# Side-chain substitutions in a nanobody directed at a Microbispora rosea protein

The starting design was a 117-residue nanobody (VHH), modelled against a helical face and neighbouring strand of a nuclear transport factor 2 family protein from Microbispora rosea.

Target: MTTDNGSTDNGSIVRQALAALIATGDVDALASSLSDDFVHHRPDGTRTKADWLADVRAALVPLAGMQVEIRHLLADGDHVMMHSRRRLPGAGPEIAVVDIWRLDDGLIAEAWEIIEPVAEATGHLTWWEPAREGGLG

Starting binder: QVQLQESGGGLVQPGGSLRLSCAASGSISDYVLMGWYRQAPGKQRELVAAIFSNGRTIYADSVKGRFTISRDNAKNTVYLQMNSLKPEDTAVYYCTAIKYTRLGLYWGQGTQVTVSS

In silico complex, binder last:
């Protein structure tokens, strides 16, 4: 008998994986929440499981104390979406982030992440205009 | 606002037991995770145990089999039962929590546990 709670269970899996990483700093435990063929997408490229976990491990210290305000967490079928605002301690920049996770059999199998630095967001409104003169020189 | 108030620390002989309590403000359903860290003199804070809203638990290897984390939703309280205490368990123990709406650790003020003859 299959008792599939679907989107609600998947949302909890994602929340708990993220909370565990924050509480423990244990990237190996995070790895056990991911499928073996996990891939992580950003607009500029795709990372394998191993490369993405290396990036996460490298980020633990510089992002210590980062505030993550969850604005929305939505789950539908195999997908979970998290919309958040994140801010580094002190005078660090603020970003808006959308993370989309696809789960397969209770493991996180694929992810997409879009990061929008708040300070640059107005310039992105006109992405269709011809490129302006680059740099300061 | 998050307020976490620890109690139950004290002096105990090796092999003894203590039970720490942490009362949380608001509703315990506001928290995806609650737990305990400790910091011994001259050392970094380390995770001891954590409990998720669904009852799942995490323990540091050094305390597995000796410590048990639990919670009482009606009292907004998380407990750490510490058995078979050793001198190396001596530390300030901090209650910690992560809210559903904000990923980041909140901290209590700490309670001292001292294990010595």
């Amino acid at each position: 008998m299959t008792t599939d709670n679907g989107s609600t269970d998947n949302g909890s899996i994602v929340r708990q994986a993220l909370a565990a990483l924050i509480a423990t700093g244990d990237v190996d435990a995070l790895a056990s929440s991911l499928s073996d063929d996990f891939v992580h997408h950003r607009p500029d490229g795709t990372r394998t499981k191993a490369d993405w976990l290396a990036d996460v491990r490298a980020a633990l210290v510089p992002l210590a104390g980062m505030q993550v305000e969850i604005r929305h967490l939505l789950a539908d079928g195999d997908h979970v979406m998290m919309h958040s605002r994140r801010r580094l301690p002190g005078a660090g920049p603020e970003i808006a982030v959308v993370d989309i996770w696809r789960l397969d059999d209770g493991l996180i199998a694929e992810a997409w992440e879009i990061i929008e630095p708040v300070a640059e967001a107005t310039g992105h409104l006109t992405w269709w205009e011809p490129a302006r003169e680059g740099g300061l020189g | 606002q998050v307020q976490l108030q620890e109690s139950g620390g004290g002096l105990v002989q090796p092999g003894g037991s203590l039970r720490l309590s942490c009362a949380a403000s608001g509703s315990i359903s506001d928290y995806v995770l609650m737990g305990w860290y400790r910091q011994a003199p001259g050392k970094q804070r380390e995770l001891v145990a954590a409990i998720f809203s669904n009852g799942r638990t995490i323990y540091a290897d050094s305390v597995k089999g000796r410590f048990t984390i639990s919670r009482d939703n009606a009292k907004n309280t998380v407990y750490l039962q510490m058995n078979s205490l050793k001198p190396e368990d001596t530390a300030v123990y901090y209650c910690t929590a992560i809210k559903y709406t904000r990923l980041g650790l909140y901290w209590g003020q700490g309670t001292q546990v001292t294990v010595s003859s």

Residues are numbered sequentially along each chain, not by an antibody scheme, and belong to the binder unless marked as the target's. All structures and binding changes were predicted computationally, and none was confirmed by measurement.

CDR1 and CDR2 lay along the target surface running from Q16 to T24. In the framework, Y37 hydrogen-bonded to the backbone of target A23, and L47 met target T24. CDR3 reached from that surface to the strand spanning target Q67 to I70. Each variant was compared with its parent sequence, the best design up to that point.

## 1. F52W/L103M

Consider F52W/L103M. In CDR2, F52 had rested on target Q16 and A20. In CDR3, L103 had sat among target L18, I22, V68 and I70, its backbone hydrogen-bonded to that of V68. Relative to the parent sequence, predicted affinity was lowered, and the variant was discarded. No reliable binding geometry emerged. Tryptophan may have been too bulky, or flexible methionine a poorer fit than branched leucine.

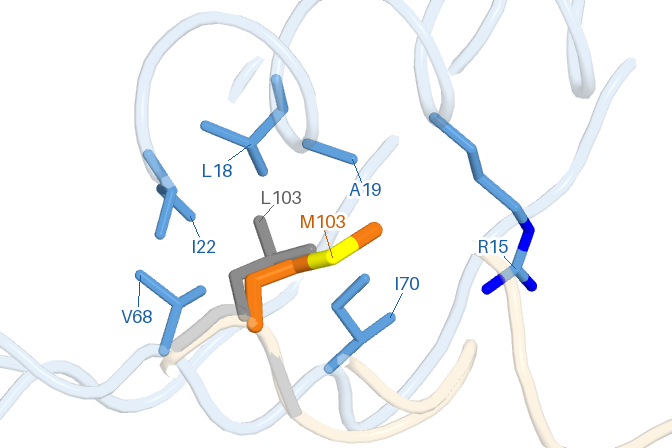
L103M near target L18, I22, V68 and I70, with the old side chain gray, the new one orange and target residues blue. Dashes in these pictures mark polar contacts in a single prediction; a bond that most other predictions lack is treated as absent in the text.

## 2. I58K/R102S/L103Y

I58 in CDR2 had touched target T24, R102 had lain against target Q67, and L103 had occupied its hydrophobic patch. With I58K/R102S/L103Y included, the binder was predicted to fall far below the parent sequence, which was retained. Its placement was uncertain. A large, hydroxyl-bearing ring might fit poorly among aliphatic side chains, although either accompanying substitution could have contributed.

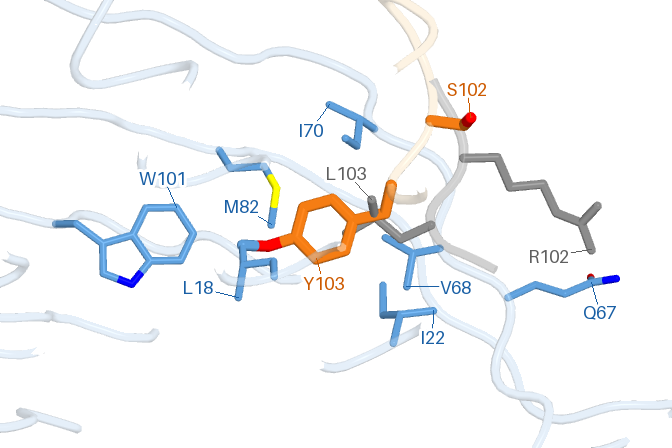
L103Y and R102S with target L18, I22, Q67, V68 and I70.

## 3. F52S/I98Y

F52S/I98Y replaced the ring over target Q16 and A20 and the CDR3 isoleucine against target A19 and I22. It seemed to diminish predicted affinity sharply and was dropped. The complex could not be modelled with confidence. Serine would supply little nonpolar surface, while tyrosine might crowd the helix.

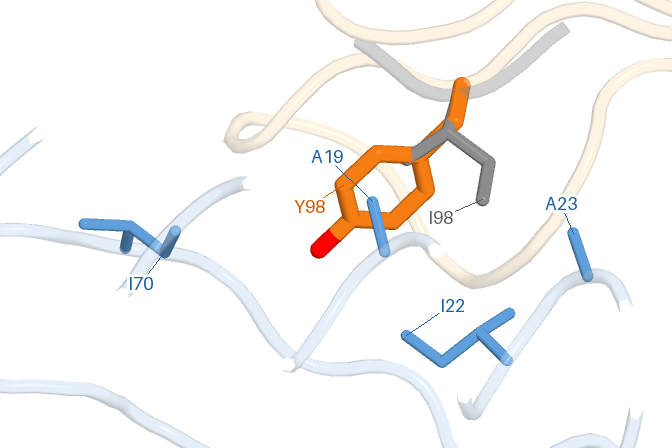
I98Y beside target A19, I22 and A23, with the variant laid onto the earlier design's pose.

## 4. L33M/I98P

Consider L33M/I98P, which altered the CDR1 leucine on target A19 and A23 and the isoleucine on target A19 and I22. It worsened predicted binding greatly and was rejected. No dependable pose was obtained. Proline lacks an amide hydrogen and restricts the backbone, so it may have distorted the base of CDR3.

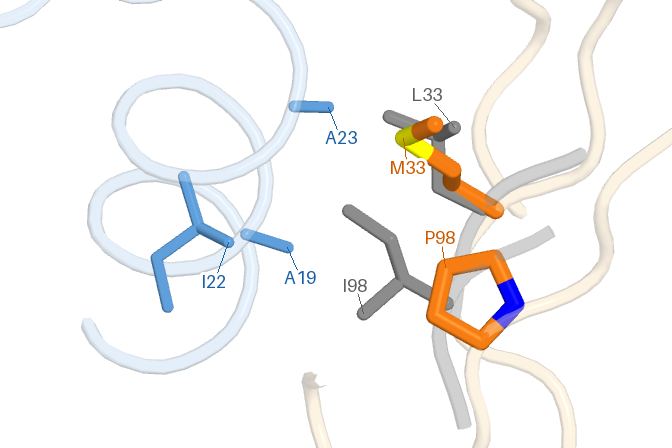
L33M and I98P with target A19, I22 and A23.

## 5. F52G/Y100H/L105V

Consider F52G/Y100H/L105V. F52 had covered target Q16 and A20, Y100 had leaned on target R15 and bonded to it through the backbone, and L105 had grazed target I22. Computed affinity fell far below that of the parent sequence, which stood. The binding mode was unresolved. Removing the whole side chain at position 52 was one plausible cause, inseparable here from the CDR3 changes.

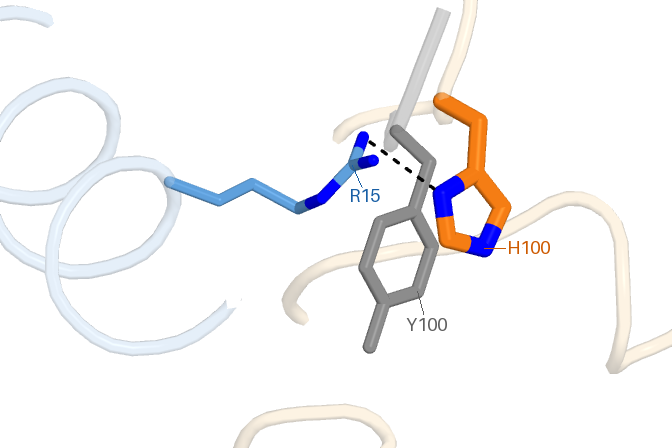
Y100H beside target R15.

## 6. Y100E/L105K

Y100 had engaged target R15, and L105 had lain at the edge of target I22. With Y100E/L105K, the binder was predicted to track the parent sequence closely, so the pair was not adopted.

E100 kept both interactions with target R15 and added a salt bridge, while K105 hydrogen-bonded to the backbone of target I22. V32 also reached target Q16, and I98 reached target A23. The cost of stripping water from charged groups may have offset these gains.

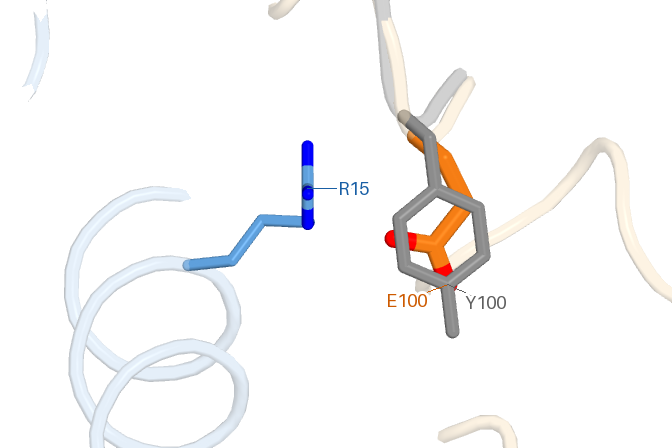
Y100E beside target R15.

## 7. M34L/F52L/R102V

M34 in CDR1 had made no steady target contact, F52 had rested on target Q16 and A20, and R102 on target Q67. M34L/F52L/R102V seemed to enhance predicted affinity, and this variant became the parent sequence.

L34 likewise had no steady contact, and L52 only brushed target Q16, A19 and A20. V102 lay against both Q67 and E69 of the target. Target Q16 gained a hydrogen bond from S53 and contact with V32 and N54. The smaller leucine may have let its neighbours settle closer, and valine's preference for extended backbones may have suited the strand.

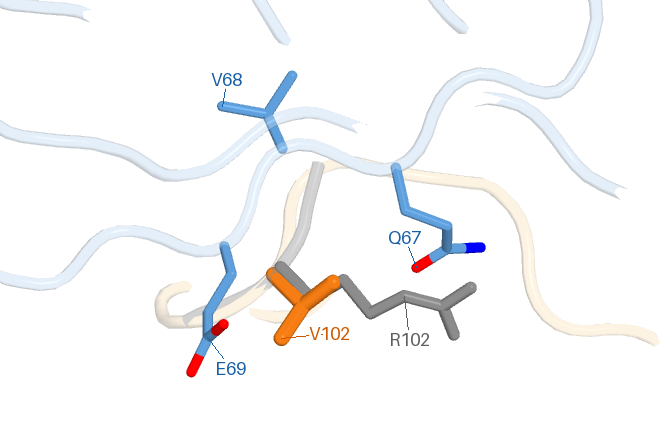
R102V with target Q67, V68 and E69.

## 8. I58Q/V102N

Consider I58Q/V102N, which put polar amides in place of the isoleucine on target T24 and the valine on target Q67 and E69. Predicted binding became much worse, and neither was kept. The binder could not be placed reliably. Either site may have missed its nonpolar surface, and asparagine is also a weaker strand former than valine.

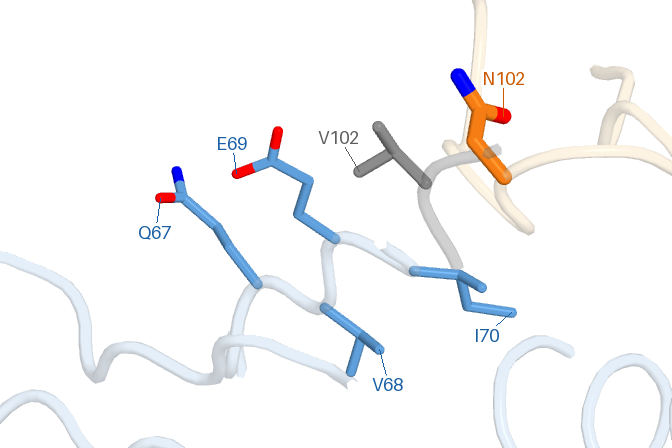
V102N along target Q67 to I70.

## 9. V32D/L33T/S53Q

Consider V32D/L33T/S53Q. V32 had touched target R15, Q16 and A19, L33 had covered target A19 and A23, and S53 had hydrogen-bonded to target Q16. Predicted affinity dropped steeply, leaving the parent sequence in place. No trustworthy complex resulted. The target's alanine methyl groups offer no polar partners, which probably disfavoured aspartate and threonine.

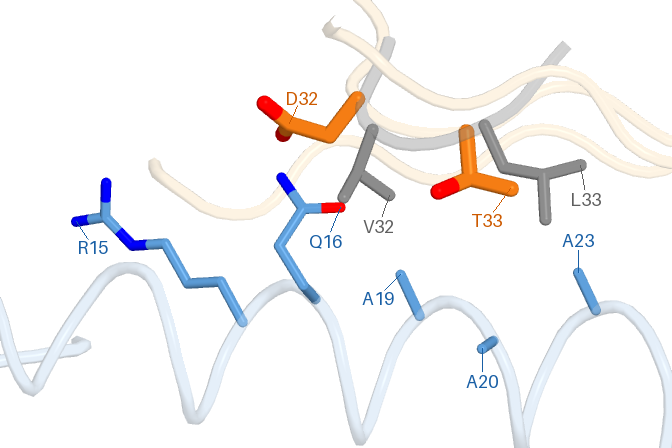
V32D and L33T with target R15, Q16, A19 and A23.

## 10. I98P/L103V/Y106W

I98 had met target A19 and I22, L103 had contacted target L18, V68 and I70, and Y106 had skimmed target Q67. With I98P/L103V/Y106W, the binder was expected to underperform the parent sequence by a wide margin, and it was set aside. Its orientation remained uncertain. Proline may again have strained CDR3, and valine may have been too short for the hydrophobic patch.

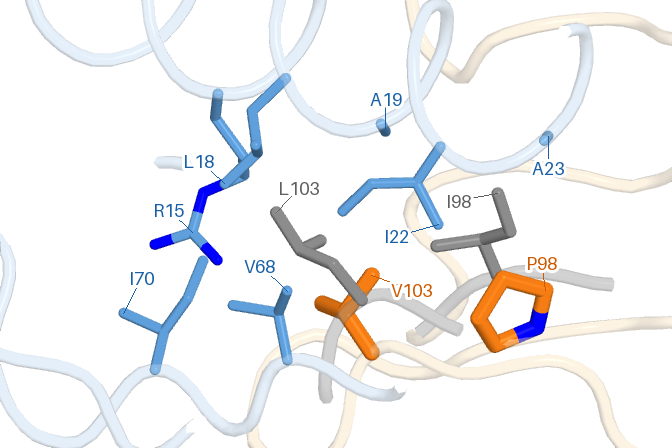
L103V and I98P with target L18, A19, I22, V68 and I70.

## 11. I98L/T101R

I98 had rested on target A19 and I22, while T101 had formed a main-chain hydrogen bond with target I70. I98L/T101R seemed to diminish modelled affinity severely and was not carried forward. No convincing pose was found. Both substitutions removed a β-branched side chain, which may have helped keep CDR3 extended.

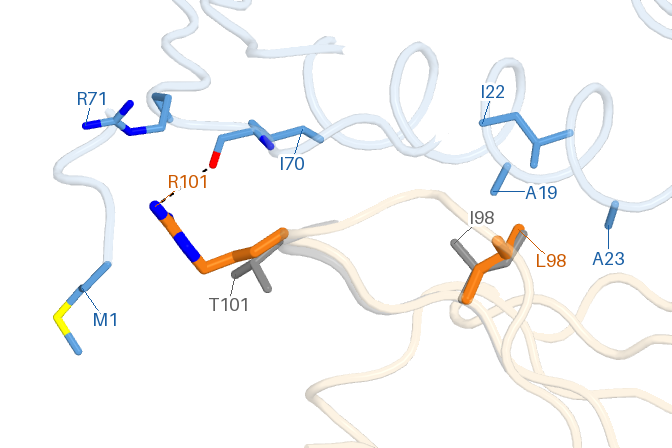
I98L and T101R with target A19, I22, I70 and R71.

## 12. L33M/S53Q/I58L

Consider L33M/S53Q/I58L, which changed the leucine on target A19 and A23, the serine bonded to target Q16 and the isoleucine on target T24. It worsened predicted binding, and the parent sequence was kept.

M33 retained only target A23, Q53 merely grazed target Q16, and L58 shifted to target A20. Y100 gained a hydrogen bond to target R15, which apparently did not offset the lost A19 contact and Q16 bond.

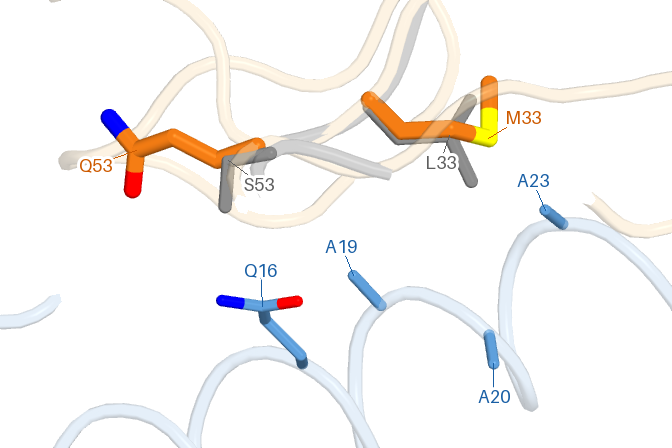
L33M and S53Q with target Q16, A19 and A23.

## 13. I58L/Y100N

Consider I58L/Y100N. I58 had touched target T24, and Y100 had engaged target R15 through contact and a backbone hydrogen bond. Relative to the parent sequence, predicted affinity was raised, and both substitutions were carried forward.

L58 lightly touched target A20 and T24, while N100 preserved both interactions with target R15. The contacts did not explain the gain, although they suggested that the aromatic ring was dispensable.

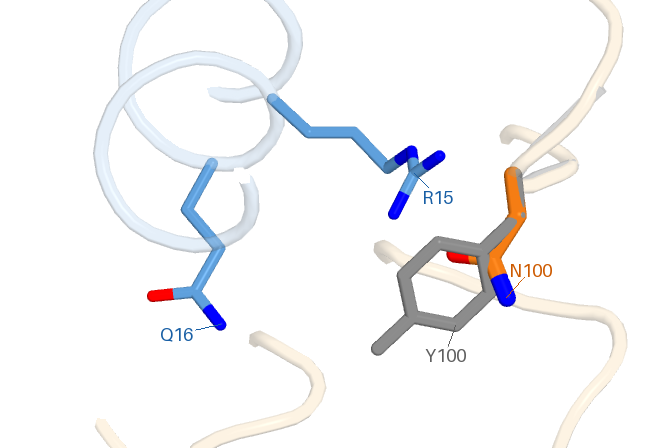
Y100N with target R15 and Q16.

## 14. V102N/L105V

V102 had lain against target Q67 and E69, and L105 now rested on target I22. With V102N/L105V, the binder was predicted to perform far worse than the parent sequence and was rejected.

N102 only skimmed target V68, E69 and I70, and V105 scarcely reached target I22, although L58 settled onto target A20. CDR3 had probably loosened against both strand and helix.

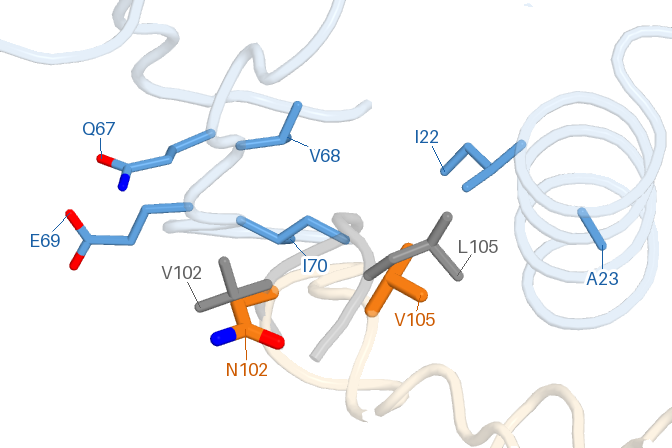
V102N and L105V with target I22 and Q67 to I70.

## 15. N54G/K99T/G104R

N54 in CDR2 had touched and hydrogen-bonded to target Q16, K99 had lacked steady contact, and G104 had brushed target I22, M66 and Q67. N54G/K99T/G104R seemed to enhance computed affinity and became the new parent sequence.

G54 bonded to target Q16 through its backbone, T99 still had no steady contact, and R104 lay against target Q67. L52 and L58 settled onto target Q16 and A20 respectively, while S53 lost its bond to target Q16 and V102 its contact with target E69. Glycine may have eased the CDR2 turn and arginine added useful surface, but neither effect was isolated.

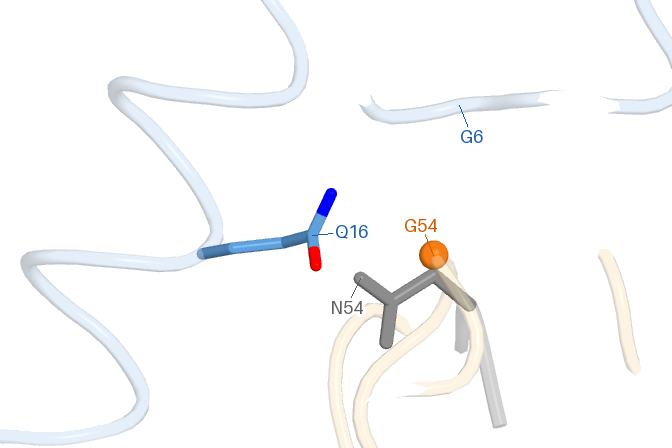
N54G with target Q16 and G6.

## 16. S53I/N100D/T101L

Consider S53I/N100D/T101L, which replaced a serine grazing target S12 and Q16, the asparagine at target R15 and the threonine paired with target I70. It worsened predicted binding greatly and was discarded.

I53 rested on target Q16, D100 kept the interactions with target R15 without forming a salt bridge, and L101 preserved the main-chain bond. These contacts did not account for the loss.

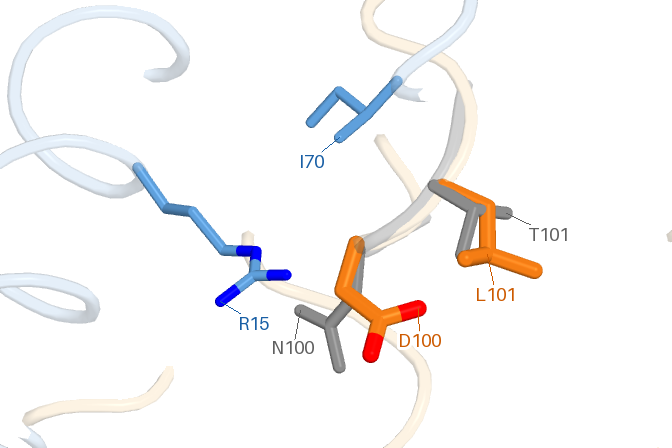
T101L and N100D with target R15 and I70.

## 17. L52P/L103T/L105F

Consider L52P/L103T/L105F. L52 had contacted target Q16, L103 the patch of target L18, I22, V68 and I70, and L105 target I22. Predicted affinity was much lower than that of the parent sequence, which was retained. The model gave no dependable arrangement. Threonine was probably too short and polar for the patch, though proline could also have disturbed CDR2, or phenylalanine crowded the helix.

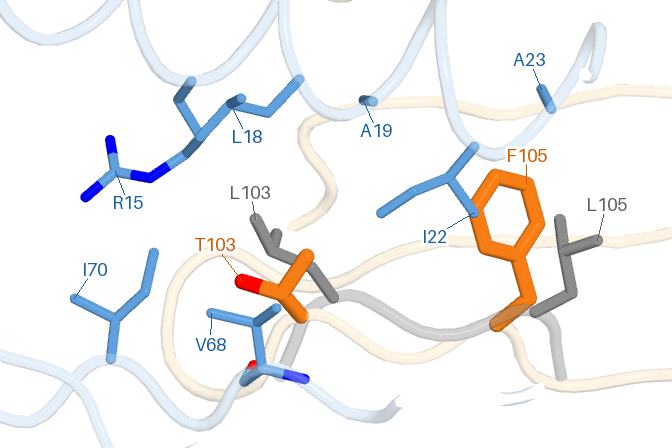
L103T and L105F near target L18, I22, V68 and I70, with the variant laid onto the earlier design's pose.

## 18. L52T/I98T/R104V

L52 had touched target Q16, I98 target A19 and I22, and R104 target Q67. With L52T/I98T/R104V, the binder was expected to fall well short of the parent sequence and was dropped. Its pose was indeterminate. Threonine preserved β-branching at position 98 but reduced nonpolar surface there and at 52, while valine may not have reached target Q67.

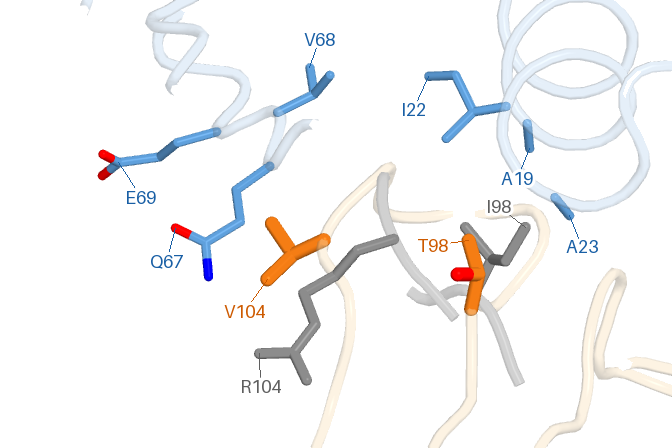
I98T and R104V with target A19, I22 and Q67.

## The resulting design and what the target favours

The best design was variant 15, carrying M34L/F52L/N54G/I58L/K99T/Y100N/R102V/G104R. It was predicted to bind far better than the starting design, with a confidently modelled interface.

Final binder: QVQLQESGGGLVQPGGSLRLSCAASGSISDYVLLGWYRQAPGKQRELVAAILSGGRTLYADSVKGRFTISRDNAKNTVYLQMNSLKPEDTAVYYCTAITNTVLRLYWGQGTQVTVSS

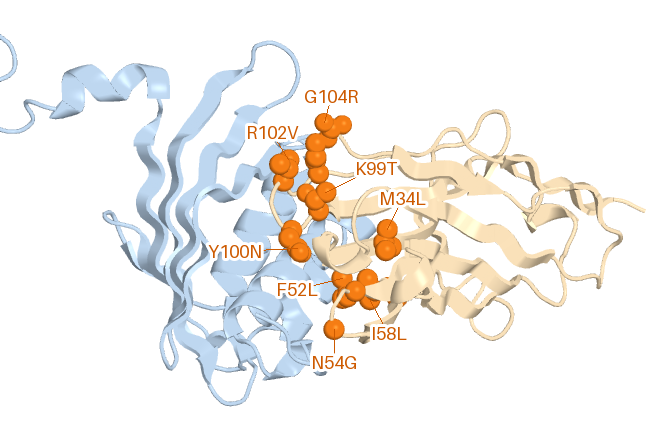
The final complex, with the target pale blue, the binder pale orange and side chains that differ from the start as orange spheres.

Because substitutions always came in groups, preferences at single positions remain inferences. The predictions favoured an aliphatic core: L103 among target L18, I22, V68 and I70, I98 on target A19 and I22, V32 and L33 over the target's helix alanines, and L105 beside target I22. Every variant that altered position 32, 33, 98 or 103 fared worse, even when the change there was conservative.

Around this core, they favoured main-chain bonds from T101 and L103 to the target strand, with valine at 102 and arginine at 104 against target Q67. Leucine suited 52 and 58, while asparagine at 100 and glycine at 54 met target R15 and Q16 through backbone hydrogen bonds. Framework Y37 and L47 held their contacts but were never varied.

The predictions argued against proline at 52 or 98, aromatic or polar residues at 98 and 103, and small polar residues at 52 or 102. An added salt bridge to target R15 came with no net predicted gain, so a close nonpolar fit and intact backbone pairing appeared to matter more than charge pairing.